Our target is a short-chain dehydrogenase from an actinomycetote, or possibly one domain of it. It belongs to a large family of enzymes that carry out oxidation and reduction with nicotinamide cofactors.

Target sequence: MNLSVAPKEIPGHGLLDGKVVVVTAAAGTGIGSATARRALAEGADVVISDHHERRLGETAAELAALGLGRVESVLCDVTSSVQVDALIDSTTARMDRLDVLVNNAGLGGQTPVADMTDDEWDRVLDVSLTSVFRATRAALRYFRDARTAE

The binder is a minibinder of 81 residues, and this is the starting design.

Starting binder sequence: GRPRRPRIITIELAVDDGGRHPRYARMNVVFPPDDDDDDDDDEDEERLKRFARSLLHVLYRKFSRRSRRRPRAFFRVFVAS

Co-folded model of the target and the binder:
Amino acid sequence: MNLSVAPKEIPGHGLLDGKVVVVTAAAGTGIGSATARRALAEGADVVISDHHERRLGETAAELAALGLGRVESVLCDVTSSVQVDALIDSTTARMDRLDVLVNNAGLGGQTPVADMTDDEWDRVLDVSLTSVFRATRAALRYFRDARTAE
Amino acid sequence: GRPRRPRIITIELAVDDGGRHPRYARMNVVFPPDDDDDDDDDEDEERLKRFARSLLHVLYRKFSRRSRRRPRAFFRVFVAS
Repeated sequence: MNLSVAPKEIPGHGLLDGKVVVVTAAAGTGIGSATARRALAEGADVVISDHHERRLGETAAELAALGLGRVESVLCDVTSSVQVDALIDSTTARMDRLDVLVNNAGLGGQTPVADMTDDEWDRVLDVSLTSVFRATRAALRYFRDARTAE
Repeated sequence: GRPRRPRIITIELAVDDGGRHPRYARMNVVFPPDDDDDDDDDEDEERLKRFARSLLHVLYRKFSRRSRRRPRAFFRVFVAS
């Protein structure tokens, strides 16, 4: 099967020209990588992040092969505040800016709610909700600090 | 100074493709607060909304099965200020 890496969707319209976009949980062939691909098609440079090192590297290579904007990857476990802060710091160090954060990390429910333990629920919240807080906090701190430094 | 609000776009996608469970995705897109004196802020917000709609088209096609039925999907884009 020929799974062309070239876009077959609507061509980009420069909607993100000059922007740097971070997408969390972007390894593989799911929503995160499709988001990164679309951002590239719109003129962005992209940093993808995931905790799966091999899959992240494979995805970065596939996106870079499109011949569009810059693609960088940063290993990050979104349940770690230290690693999430480092993701933002690494992005700004490599790309000189951050404009858009896409919070995509989450755990799909594998256990019906009626059978879920409190510990399973806490983990779903941590990966799917608290990770959004951690990443958003780091991005907003950067936005605040970058403006102050002007 | 004046309070500054981040701009957050929430993209929700749910696709019922005939499988056991609907596929659901929710993404938050965070970008810098508006500059009060910059007319370009309205243009940037509109560009982000267009990007979100374009992404929804791509995601709809990616998660739609080639089948005799049209998948049912909804999407919602809104900006918190």

The site on the target combines several surfaces. There is an exposed strand, Val100 to Asn103, and on either side of it a helix: one includes Ile31, Ala34, Thr35 and Arg38, the other Val132, Thr136, Leu140 and Phe143. Loops near the start of the chain add Leu3, Ala6, Glu9 and Leu15. Much of this is nonpolar, but Lys19, Arg97 and Arg147 bring positive charge.

Everything here, structures and binding outcomes alike, is computed; none of it has been measured in an experiment. For the starting design, the prediction does not settle on a reliable placement against the target, so its contacts can't be described. Each candidate is compared with the baseline, the best design so far.

## Candidate 1: Phe31Leu and Val58Asn

Two replacements open the series. On the binder's second strand, aromatic Phe31 becomes the smaller leucine; on its first helix, nonpolar Val58 becomes polar asparagine. We can't say what either old residue touches, because the baseline has no reliable placement.

The predicted affinity of the Phe31Leu and Val58Asn variant for the target is maintained, and the baseline stays as it was. The new pair has no dependable placement either, so there are no contacts to explain the result.

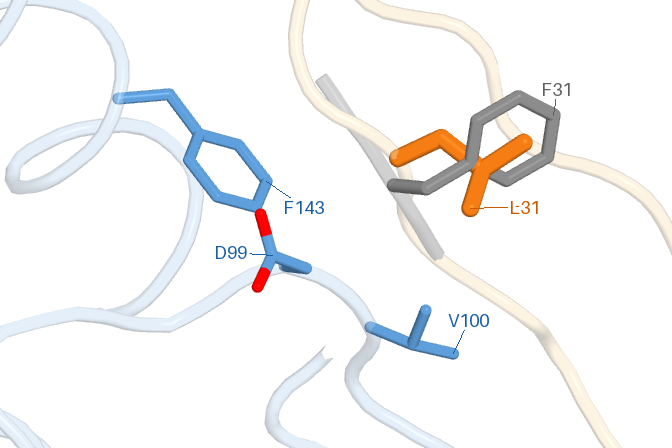
Close-up of Phe31Leu with target residues Asp99, Val100 and Phe143; the old side chain is gray, the new one orange and the target's residues blue. Dashes in these pictures mark polar contacts in a single prediction; the description keeps to bonds found in a majority of the models.

## Candidate 2: Leu59Ala and Val77Leu

Here Leu59, on the first helix, shrinks to alanine, while Val77, on the third strand, grows to leucine. Both keep their nonpolar character. Again, the old contacts are unknown.

Together, Leu59Ala and Val77Leu probably improve binding, according to the prediction, and this design becomes the baseline. The complex now has a placement we can read. In it Ala59 only grazes the target's Ile31, and Leu77 has no lasting contact with the target. Such thin contacts don't explain the gain, and the two replacements can't be separated.

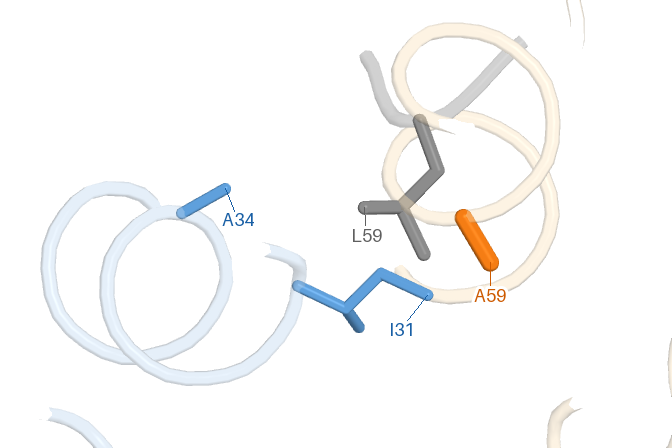
Close-up of Leu59Ala with target residues Ile31 and Ala34.

## Candidate 3: Val30Leu and Asp44Phe

Val30 sits on the binder's second strand. Its backbone hydrogen-bonds to the backbone of the target's Leu101, and its side chain packs against Leu101 and Thr136. Asp44, on the first helix, forms a salt bridge with the target's Lys19. The replacements are leucine at 30 and phenylalanine at 44.

Predicted binding of the target deteriorates after Val30Leu and Asp44Phe, so the baseline stays. The reliable placement is gone, and with it any view of new contacts. One likely factor is that phenylalanine has no charge to offer Lys19, though the leucine may also contribute.

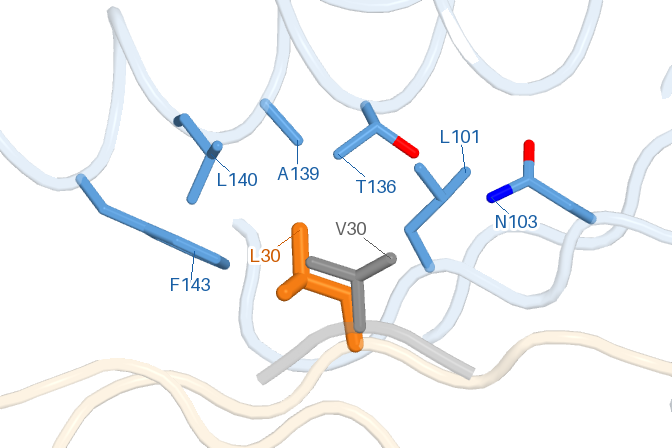
Close-up of Val30Leu with target residues Leu101, Asn103, Thr136, Ala139, Leu140 and Phe143.

## Candidate 4: Asp35Val

This is a single replacement in the loop after the second strand. Asp35 lies at the edge of the interface and makes only slight contact with the target's Arg147. Valine removes its negative charge.

The predicted affinity of the Asp35Val variant is maintained, and the baseline is unchanged. Val35 also meets Arg147 only lightly. Opposite charges normally attract, but a contact this marginal probably has little to lose.

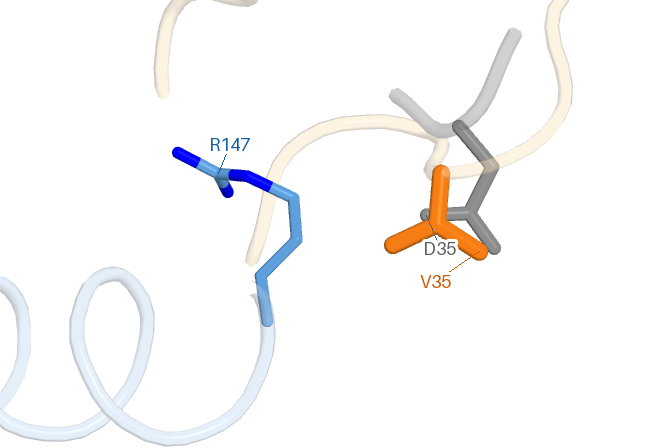
Close-up of Asp35Val with target residue Arg147.

## Candidate 5: Met27Gly and Arg61Asn

Met27, on the second strand, packs against the target's Ile31, Val102 and Asn104. Arg61, on the first helix, has no lasting target contact. They become glycine and asparagine.

Met27Gly with Arg61Asn probably impairs binding in the prediction, and the baseline stays. The placement is no longer reliable, so new contacts can't be listed. Glycine has no side chain to pack with, which likely matters at a position that touches three target residues, but the pair is not tested apart.

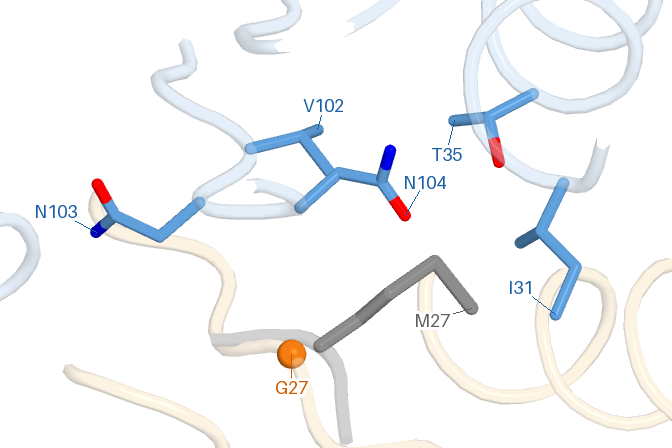
Close-up of Met27Gly with target residues Ile31, Thr35, Val102, Asn103 and Asn104.

## Candidate 6: Ala59Met

We return to position 59 on the first helix, where Ala59 just brushes the target's Ile31. Methionine is the only replacement this time.

Predicted binding of the target improves after Ala59Met, and the design becomes the baseline. Met59 now packs properly against Ile31, as expected of a longer nonpolar side chain beside a nonpolar neighbour. Elsewhere, the binder's Arg53 packs on the target's Ile10, and His57 packs on Glu9 and hydrogen-bonds to the backbone of Pro7. Met27 loses its contact with Val102, and Lys62 its contact with Ala34.

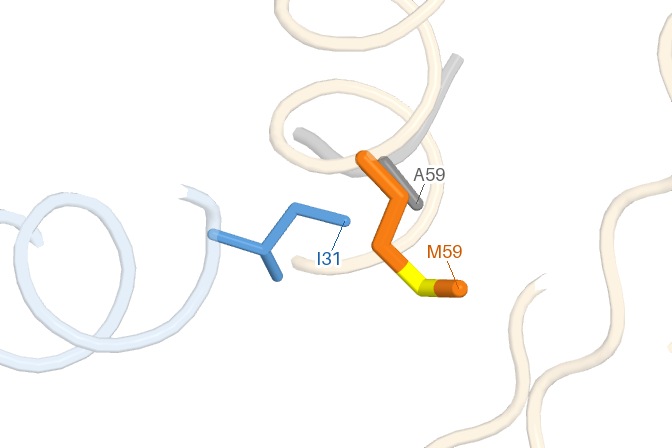
Close-up of Ala59Met with target residue Ile31.

## Candidate 7: Arg26Leu

Arg26 begins the second strand's run along the target and lightly touches Asn103 and Ser128. Leucine, the sole replacement, removes both its charge and its capacity for side-chain hydrogen bonds.

The predicted affinity of the Arg26Leu variant for the target decreases, so the baseline stays. Leu26 keeps a slight contact with Asn103 but none with Ser128, and the contacts made by Arg53 and His57 disappear. A nonpolar side chain is probably a poorer match for these polar neighbours, though the contacts lost at position 26 itself are small.

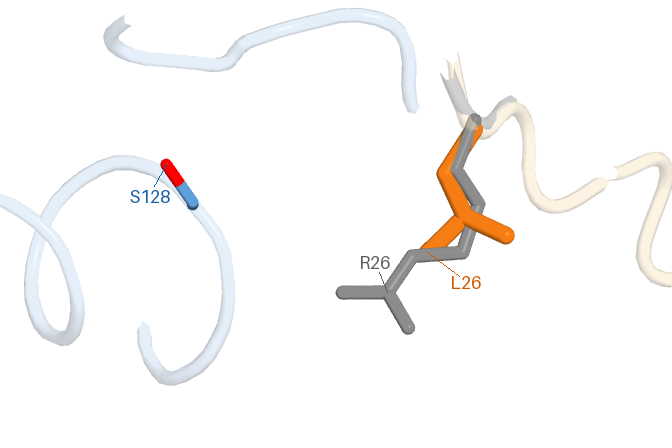
Close-up of Arg26Leu with target residue Ser128.

## Candidate 8: Pro32Arg, Asp34Arg and Phe63Leu

Pro32, in the loop after the second strand, packs on the target's Phe143. Nearby, Asp34 makes faint contact with Arg147. Phe63, on the first helix, packs on Ile31. The first two become arginine and the third leucine.

Pro32Arg, Asp34Arg and Phe63Leu together probably improve binding, by the prediction, and give us a new baseline. Arg32 still packs on Phe143 and now also on Asp99. Its side chain hydrogen-bonds to Tyr142 and to the backbone of Leu98, and its backbone pairs with that of Asp99. Arg34 touches Arg147 as lightly as before, and Leu63 has no lasting contact. The hydrogen bonds of Arg32, which proline's side chain cannot make, likely help despite the like charge of nearby Arg97. Still, the three replacements are not separated.

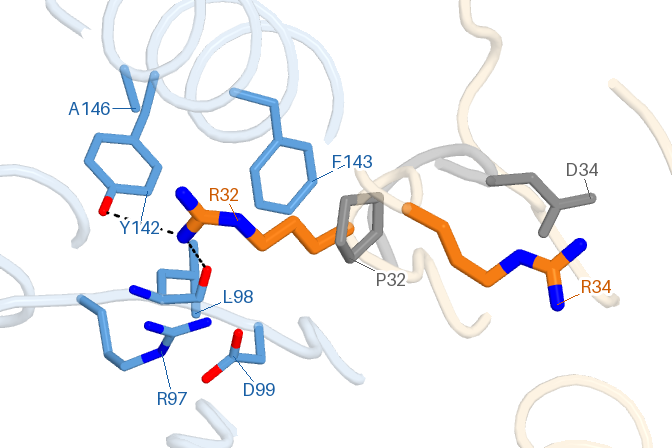
Close-up of Pro32Arg and Asp34Arg with target residues Arg97, Leu98, Asp99, Tyr142, Phe143 and Ala146.

## Candidate 9: Arg4Met, Val29Ala and Arg47Ile

Arg4, in a loop near the binder's start, barely reaches the target's Arg147. Val29, on the second strand, packs on Val102. Arg47, on the first helix, packs on Leu15. The replacements are methionine, alanine and isoleucine.

Predicted binding deteriorates sharply after Arg4Met, Val29Ala and Arg47Ile, and the baseline stays. Met4 actually packs better on Arg147, but Ala29 and Ile47 make only slight contacts, and the binder's Phe51 no longer packs on Ala39. Alanine's smaller side chain probably costs some packing along the strand; how the large loss divides among the three is unknown.

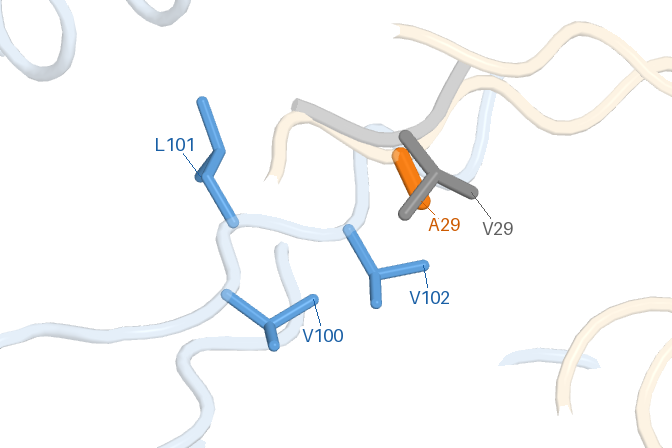
Close-up of Val29Ala with target residues Val100, Leu101 and Val102.

## Candidate 10: Met27Gln and Lys62Gln

In the current baseline, Met27 on the second strand packs on the target's Thr35 and Val102. Lys62, on the first helix, hydrogen-bonds to the backbone of Thr29 and packs on Gly30 and Ile31. Both become glutamine.

The predicted affinity of the Met27Gln and Lys62Gln variant increases, and it becomes the baseline. Gln27 hydrogen-bonds to Thr35 and Asn104 while packing on Val102 and Asn104. Gln62 packs on Gly30, Ile31 and Ala34. The binder's Arg65 takes up a hydrogen bond to the backbone of Thr29, and Leu63 packs on Ile31. A polar side chain at 27 likely suits its polar neighbours, but the credit belongs to the pair.

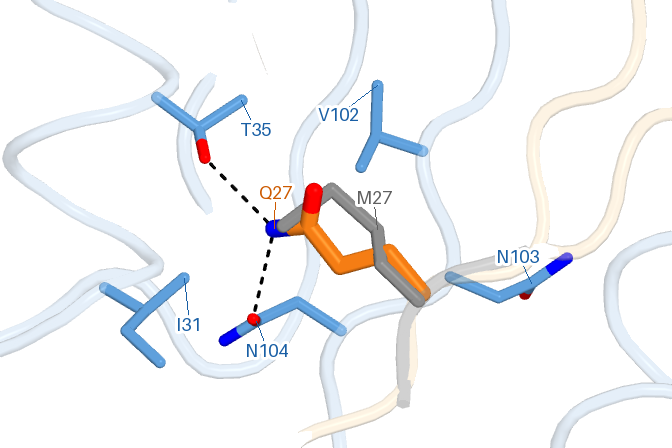
Close-up of Met27Gln with target residues Ile31, Thr35, Val102, Asn103 and Asn104.

## Candidate 11: His57Arg and Arg61Glu

Both positions lie on the first helix, and in the baseline neither side chain holds a lasting contact with the target. His57 becomes arginine, and Arg61 changes from positive to negative as glutamate.

His57Arg with Arg61Glu probably makes no difference to predicted binding, and the baseline is retained. Arg57 gains packing on the target's Ile10, while Glu61 only skims Met1. These peripheral contacts are probably too modest to show.

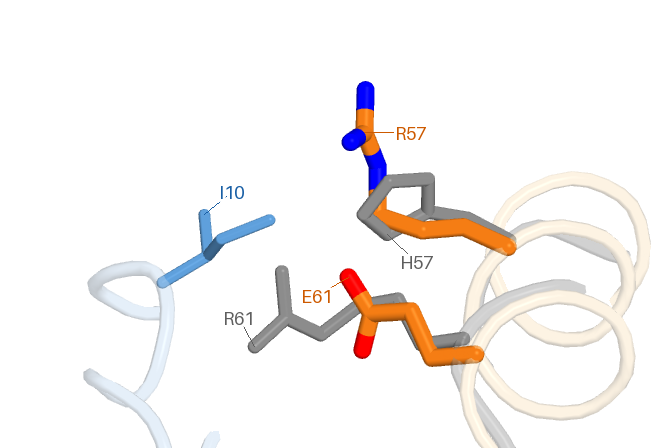
Close-up of Arg61Glu and His57Arg with target residue Ile10.

## Candidate 12: Asn28Thr

Asn28 lies in the middle of the strand pairing. It shares a backbone-to-backbone hydrogen bond with the target's Asn103, adds a side-chain hydrogen bond to the same residue, and packs on Asn103 and Val132. Threonine is the only replacement.

Predicted binding of the target remains comparable after Asn28Thr, so the baseline stays. Thr28 keeps the backbone pairing and the packing on Val132, and its backbone makes a further hydrogen bond to Asn103. The preserved backbone bonding probably makes up for the lost side-chain bond.

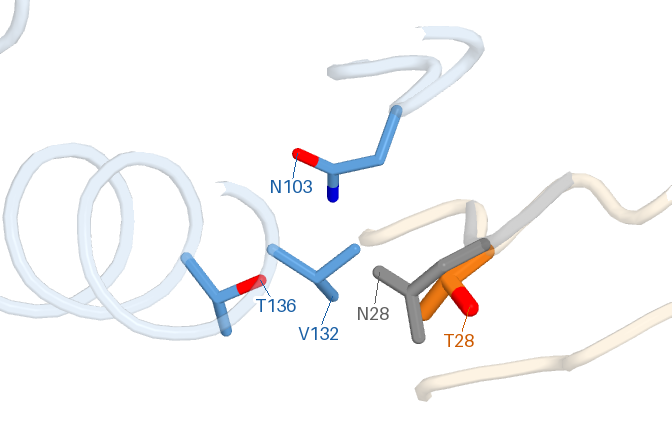
Close-up of Asn28Thr with target residues Asn103, Val132 and Thr136.

## Candidate 13: Val30Ile and Asp35Trp

Val30 pairs with the backbone of the target's Leu101 and packs on Leu101 and Thr136. Asp35, in the following loop, now sits near the like charge of Glu150. The replacements are isoleucine, one carbon larger, and the broad aromatic tryptophan.

The predicted affinity of the Val30Ile and Asp35Trp variant is maintained, and the baseline doesn't move. Ile30 reproduces every contact of Val30, as its similar shape and nonpolar character would suggest. Trp35 packs on Arg147, while Arg32 loses its hydrogen bond to Tyr142.

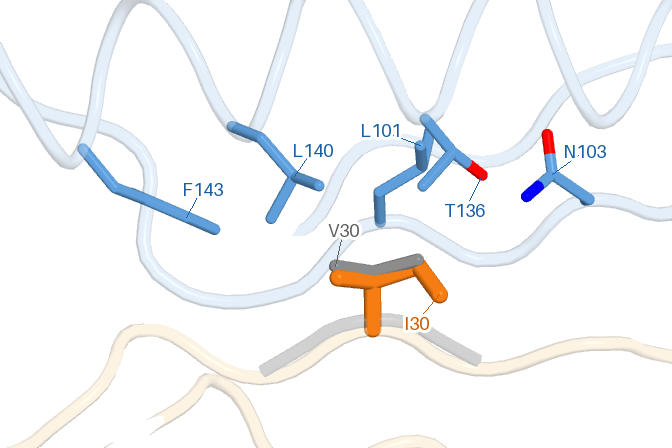
Close-up of Val30Ile with target residues Leu101, Asn103, Thr136, Leu140 and Phe143.

## Candidate 14: Asn28His and Val30Lys

The same strand changes at two places. Asn28 makes its backbone and side-chain hydrogen bonds to Asn103, and Val30 packs on Leu101 and Thr136. They become histidine and positively charged lysine.

Asn28His with Val30Lys probably impairs binding badly, by the prediction, and the baseline stays. Both backbone pairings survive. His28 keeps its packing on Val132 but loses the side-chain bond to Asn103, and Lys30 reaches Leu101, Thr136 and Leu140. A charge placed among largely nonpolar neighbours is a likely cost, although histidine may share the blame.

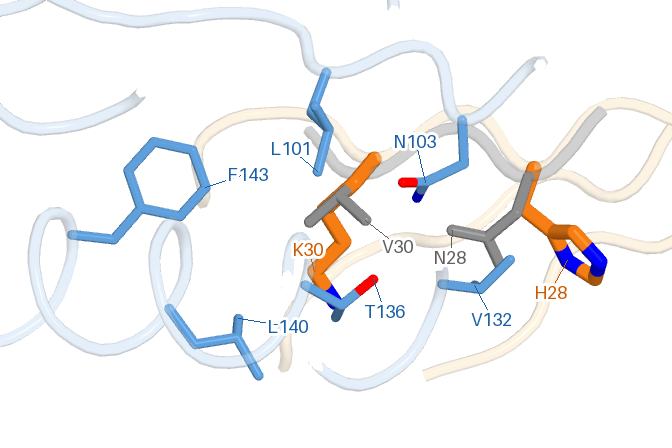
Close-up of Val30Lys and Asn28His with target residues Leu101, Asn103, Val132, Thr136, Leu140 and Phe143.

## Candidate 15: Val30Phe, Phe31Leu and Leu55Phe

Val30 has the contacts just described. Its neighbour Phe31 packs on the target's Val100, and Leu55, on the first helix, packs on Thr35. The replacements put aromatic rings at 30 and 55 and leucine at 31.

Predicted binding deteriorates greatly after Val30Phe, Phe31Leu and Leu55Phe, leaving the baseline in place. Yet the contacts look richer: Phe30 adds Ala139, Leu140 and Phe143, Phe55 adds Val102, and Leu31 stays on Val100. Against that, Asn28 no longer packs on Asn103, and Arg32 loses Tyr142. The larger rings may be too bulky here, but the contacts alone don't establish that.

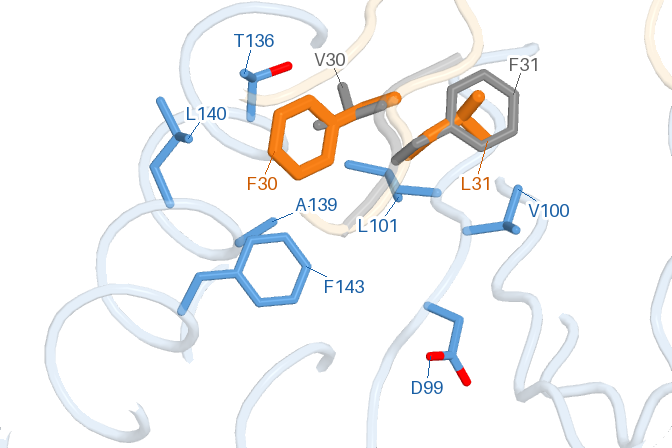
Close-up of Val30Phe and Phe31Leu with target residues Asp99, Val100, Leu101, Thr136, Ala139, Leu140 and Phe143.

## Candidate 16: Arg4Trp, Arg26Tyr and Arg47Ile

Three arginines are replaced. Arg4 makes slight contact with the target's Arg147, the side chain of Arg26 hydrogen-bonds to the backbone of Ser128, and Arg47 packs on Leu15. They become tryptophan, tyrosine and isoleucine.

The predicted affinity of the Arg4Trp, Arg26Tyr and Arg47Ile variant decreases, and the baseline stays. Trp4 packs on Phe143, Arg144 and Arg147, and Ile47 holds on to Leu15. Tyr26, however, only grazes Asn103 and Val132. Losing the hydrogen bond to Ser128 probably hurts, though the group isn't tested piece by piece.

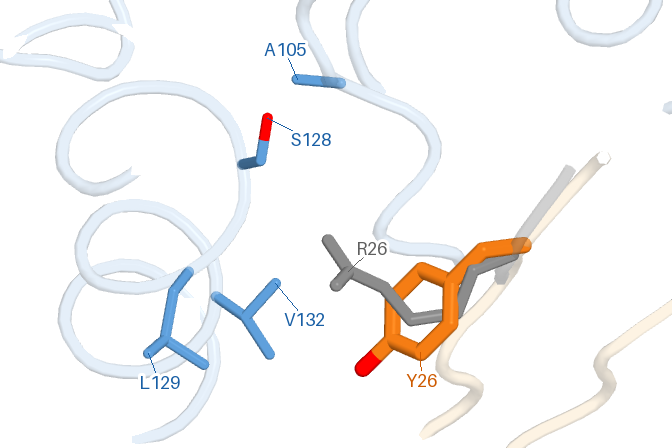
Close-up of Arg26Tyr with target residues Ala105, Ser128, Leu129 and Val132.

## Candidate 17: Phe31Asn and Gln62Phe

Phe31, on the second strand, packs on the target's Val100. Gln62, on the first helix, packs on Gly30, Ile31 and Ala34. The replacements exchange character: asparagine comes in at 31 and phenylalanine at 62.

Phe31Asn with Gln62Phe probably impairs binding severely in the prediction, so the baseline remains. The binder shifts on the target. Asn31 finds no lasting contact, while Phe62 touches the same three residues as Gln62. The side chain of Arg32 also loses its bond to the backbone of Leu98. Small, polar asparagine is likely a poor substitute for an aromatic ring against Val100, but the effect of Phe62 can't be excluded.

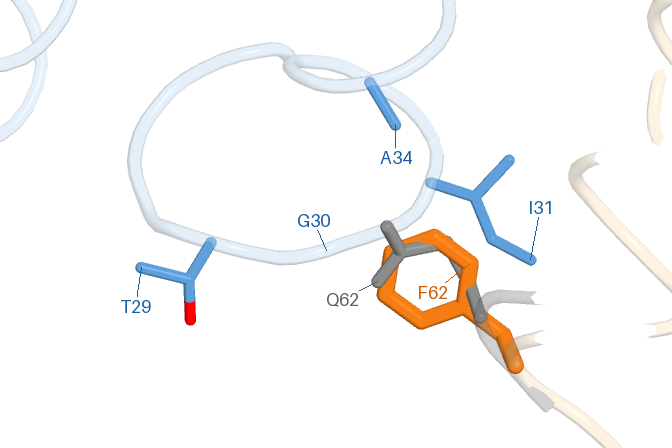
Close-up of Gln62Phe with target residues Thr29, Gly30, Ile31 and Ala34.

## Candidate 18: Arg61Glu and Phe78Arg

Arg61, on the first helix, and Phe78, on the third strand, both lack lasting target contacts. One becomes negative glutamate, the other positive arginine.

Predicted binding of the target improves after Arg61Glu and Phe78Arg, and this design becomes the baseline. Neither new side chain settles on the target. The changes appear elsewhere: Pro3 packs on Arg147, Pro6 packs on Phe143, and Arg32 exchanges its bonds at Leu98 and Asp99 for one to the backbone of Phe143. Nothing in the contacts explains how the two replacements produce this.

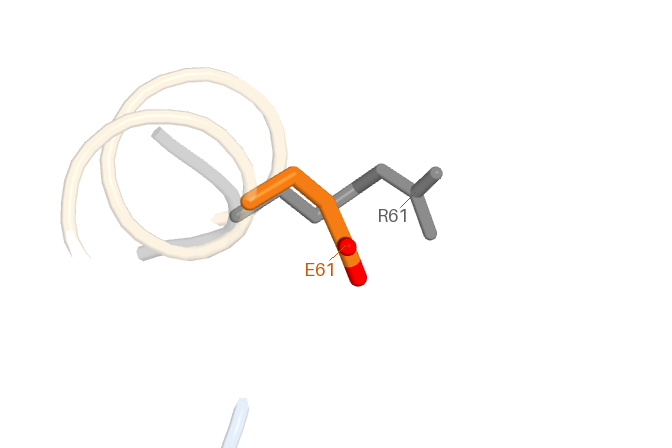
Close-up of Arg61Glu, with no target residue close enough to be drawn.

## The best design, and what this target wants

That last candidate is the best design of the series, and it is predicted to bind far better than the start, with a placement that is now confident.

Final binder sequence: GRPRRPRIITIELAVDDGGRHPRYARQNVVFRPRDDDDDDDDEDEERLKRFARSLLHVMYEQLSRRSRRRPRAFFRLRVAS

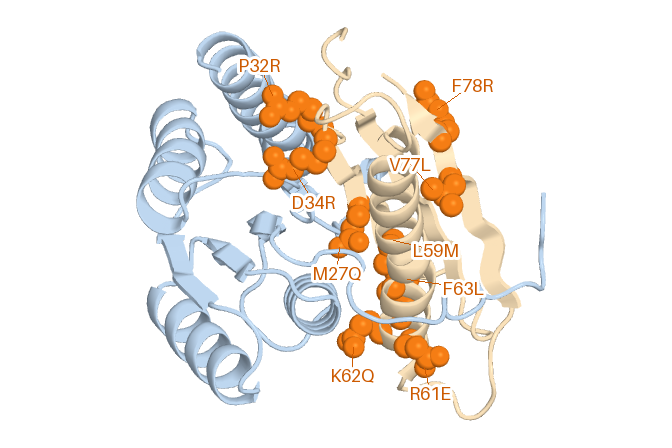
The whole final complex, with the target pale blue, the binder pale orange, and the side chains that differ from the start shown as orange spheres.

The predictions favor a binder whose second strand runs along the target's exposed strand, with Asn28 paired to Asn103 and Val30 to Leu101. Position 30 wants a compact nonpolar side chain: valine and isoleucine do equally well, while leucine, lysine and phenylalanine all appear in weaker combinations. At 31, phenylalanine covers Val100, and asparagine is a risk. Position 28 accepts asparagine or threonine. The flanks prefer polarity, with glutamine at 27 for Thr35 and Asn104, and arginine at 26 near Ser128, where leucine alone costs predicted affinity.

The first helix should offer nonpolar side chains to the target's helix around Ile31. Methionine at 59 is the clearest case, since it beats alanine on its own. Phe51, Leu55 and Val58 pack alongside it, on Ala39, Thr35 and Ala34 respectively. Asp44 is worth keeping for its salt bridge to Lys19, and Arg47 for its packing on Leu15, although their replacements are only ever tried in company.

In the loop, arginine at 32 is favored as part of a group, even with positive charge nearby. Position 35 is forgiving. What to avoid, by these predictions, is charge or excess bulk at 30, lost side chains along the strand, and the assumption that more contacts must mean tighter binding.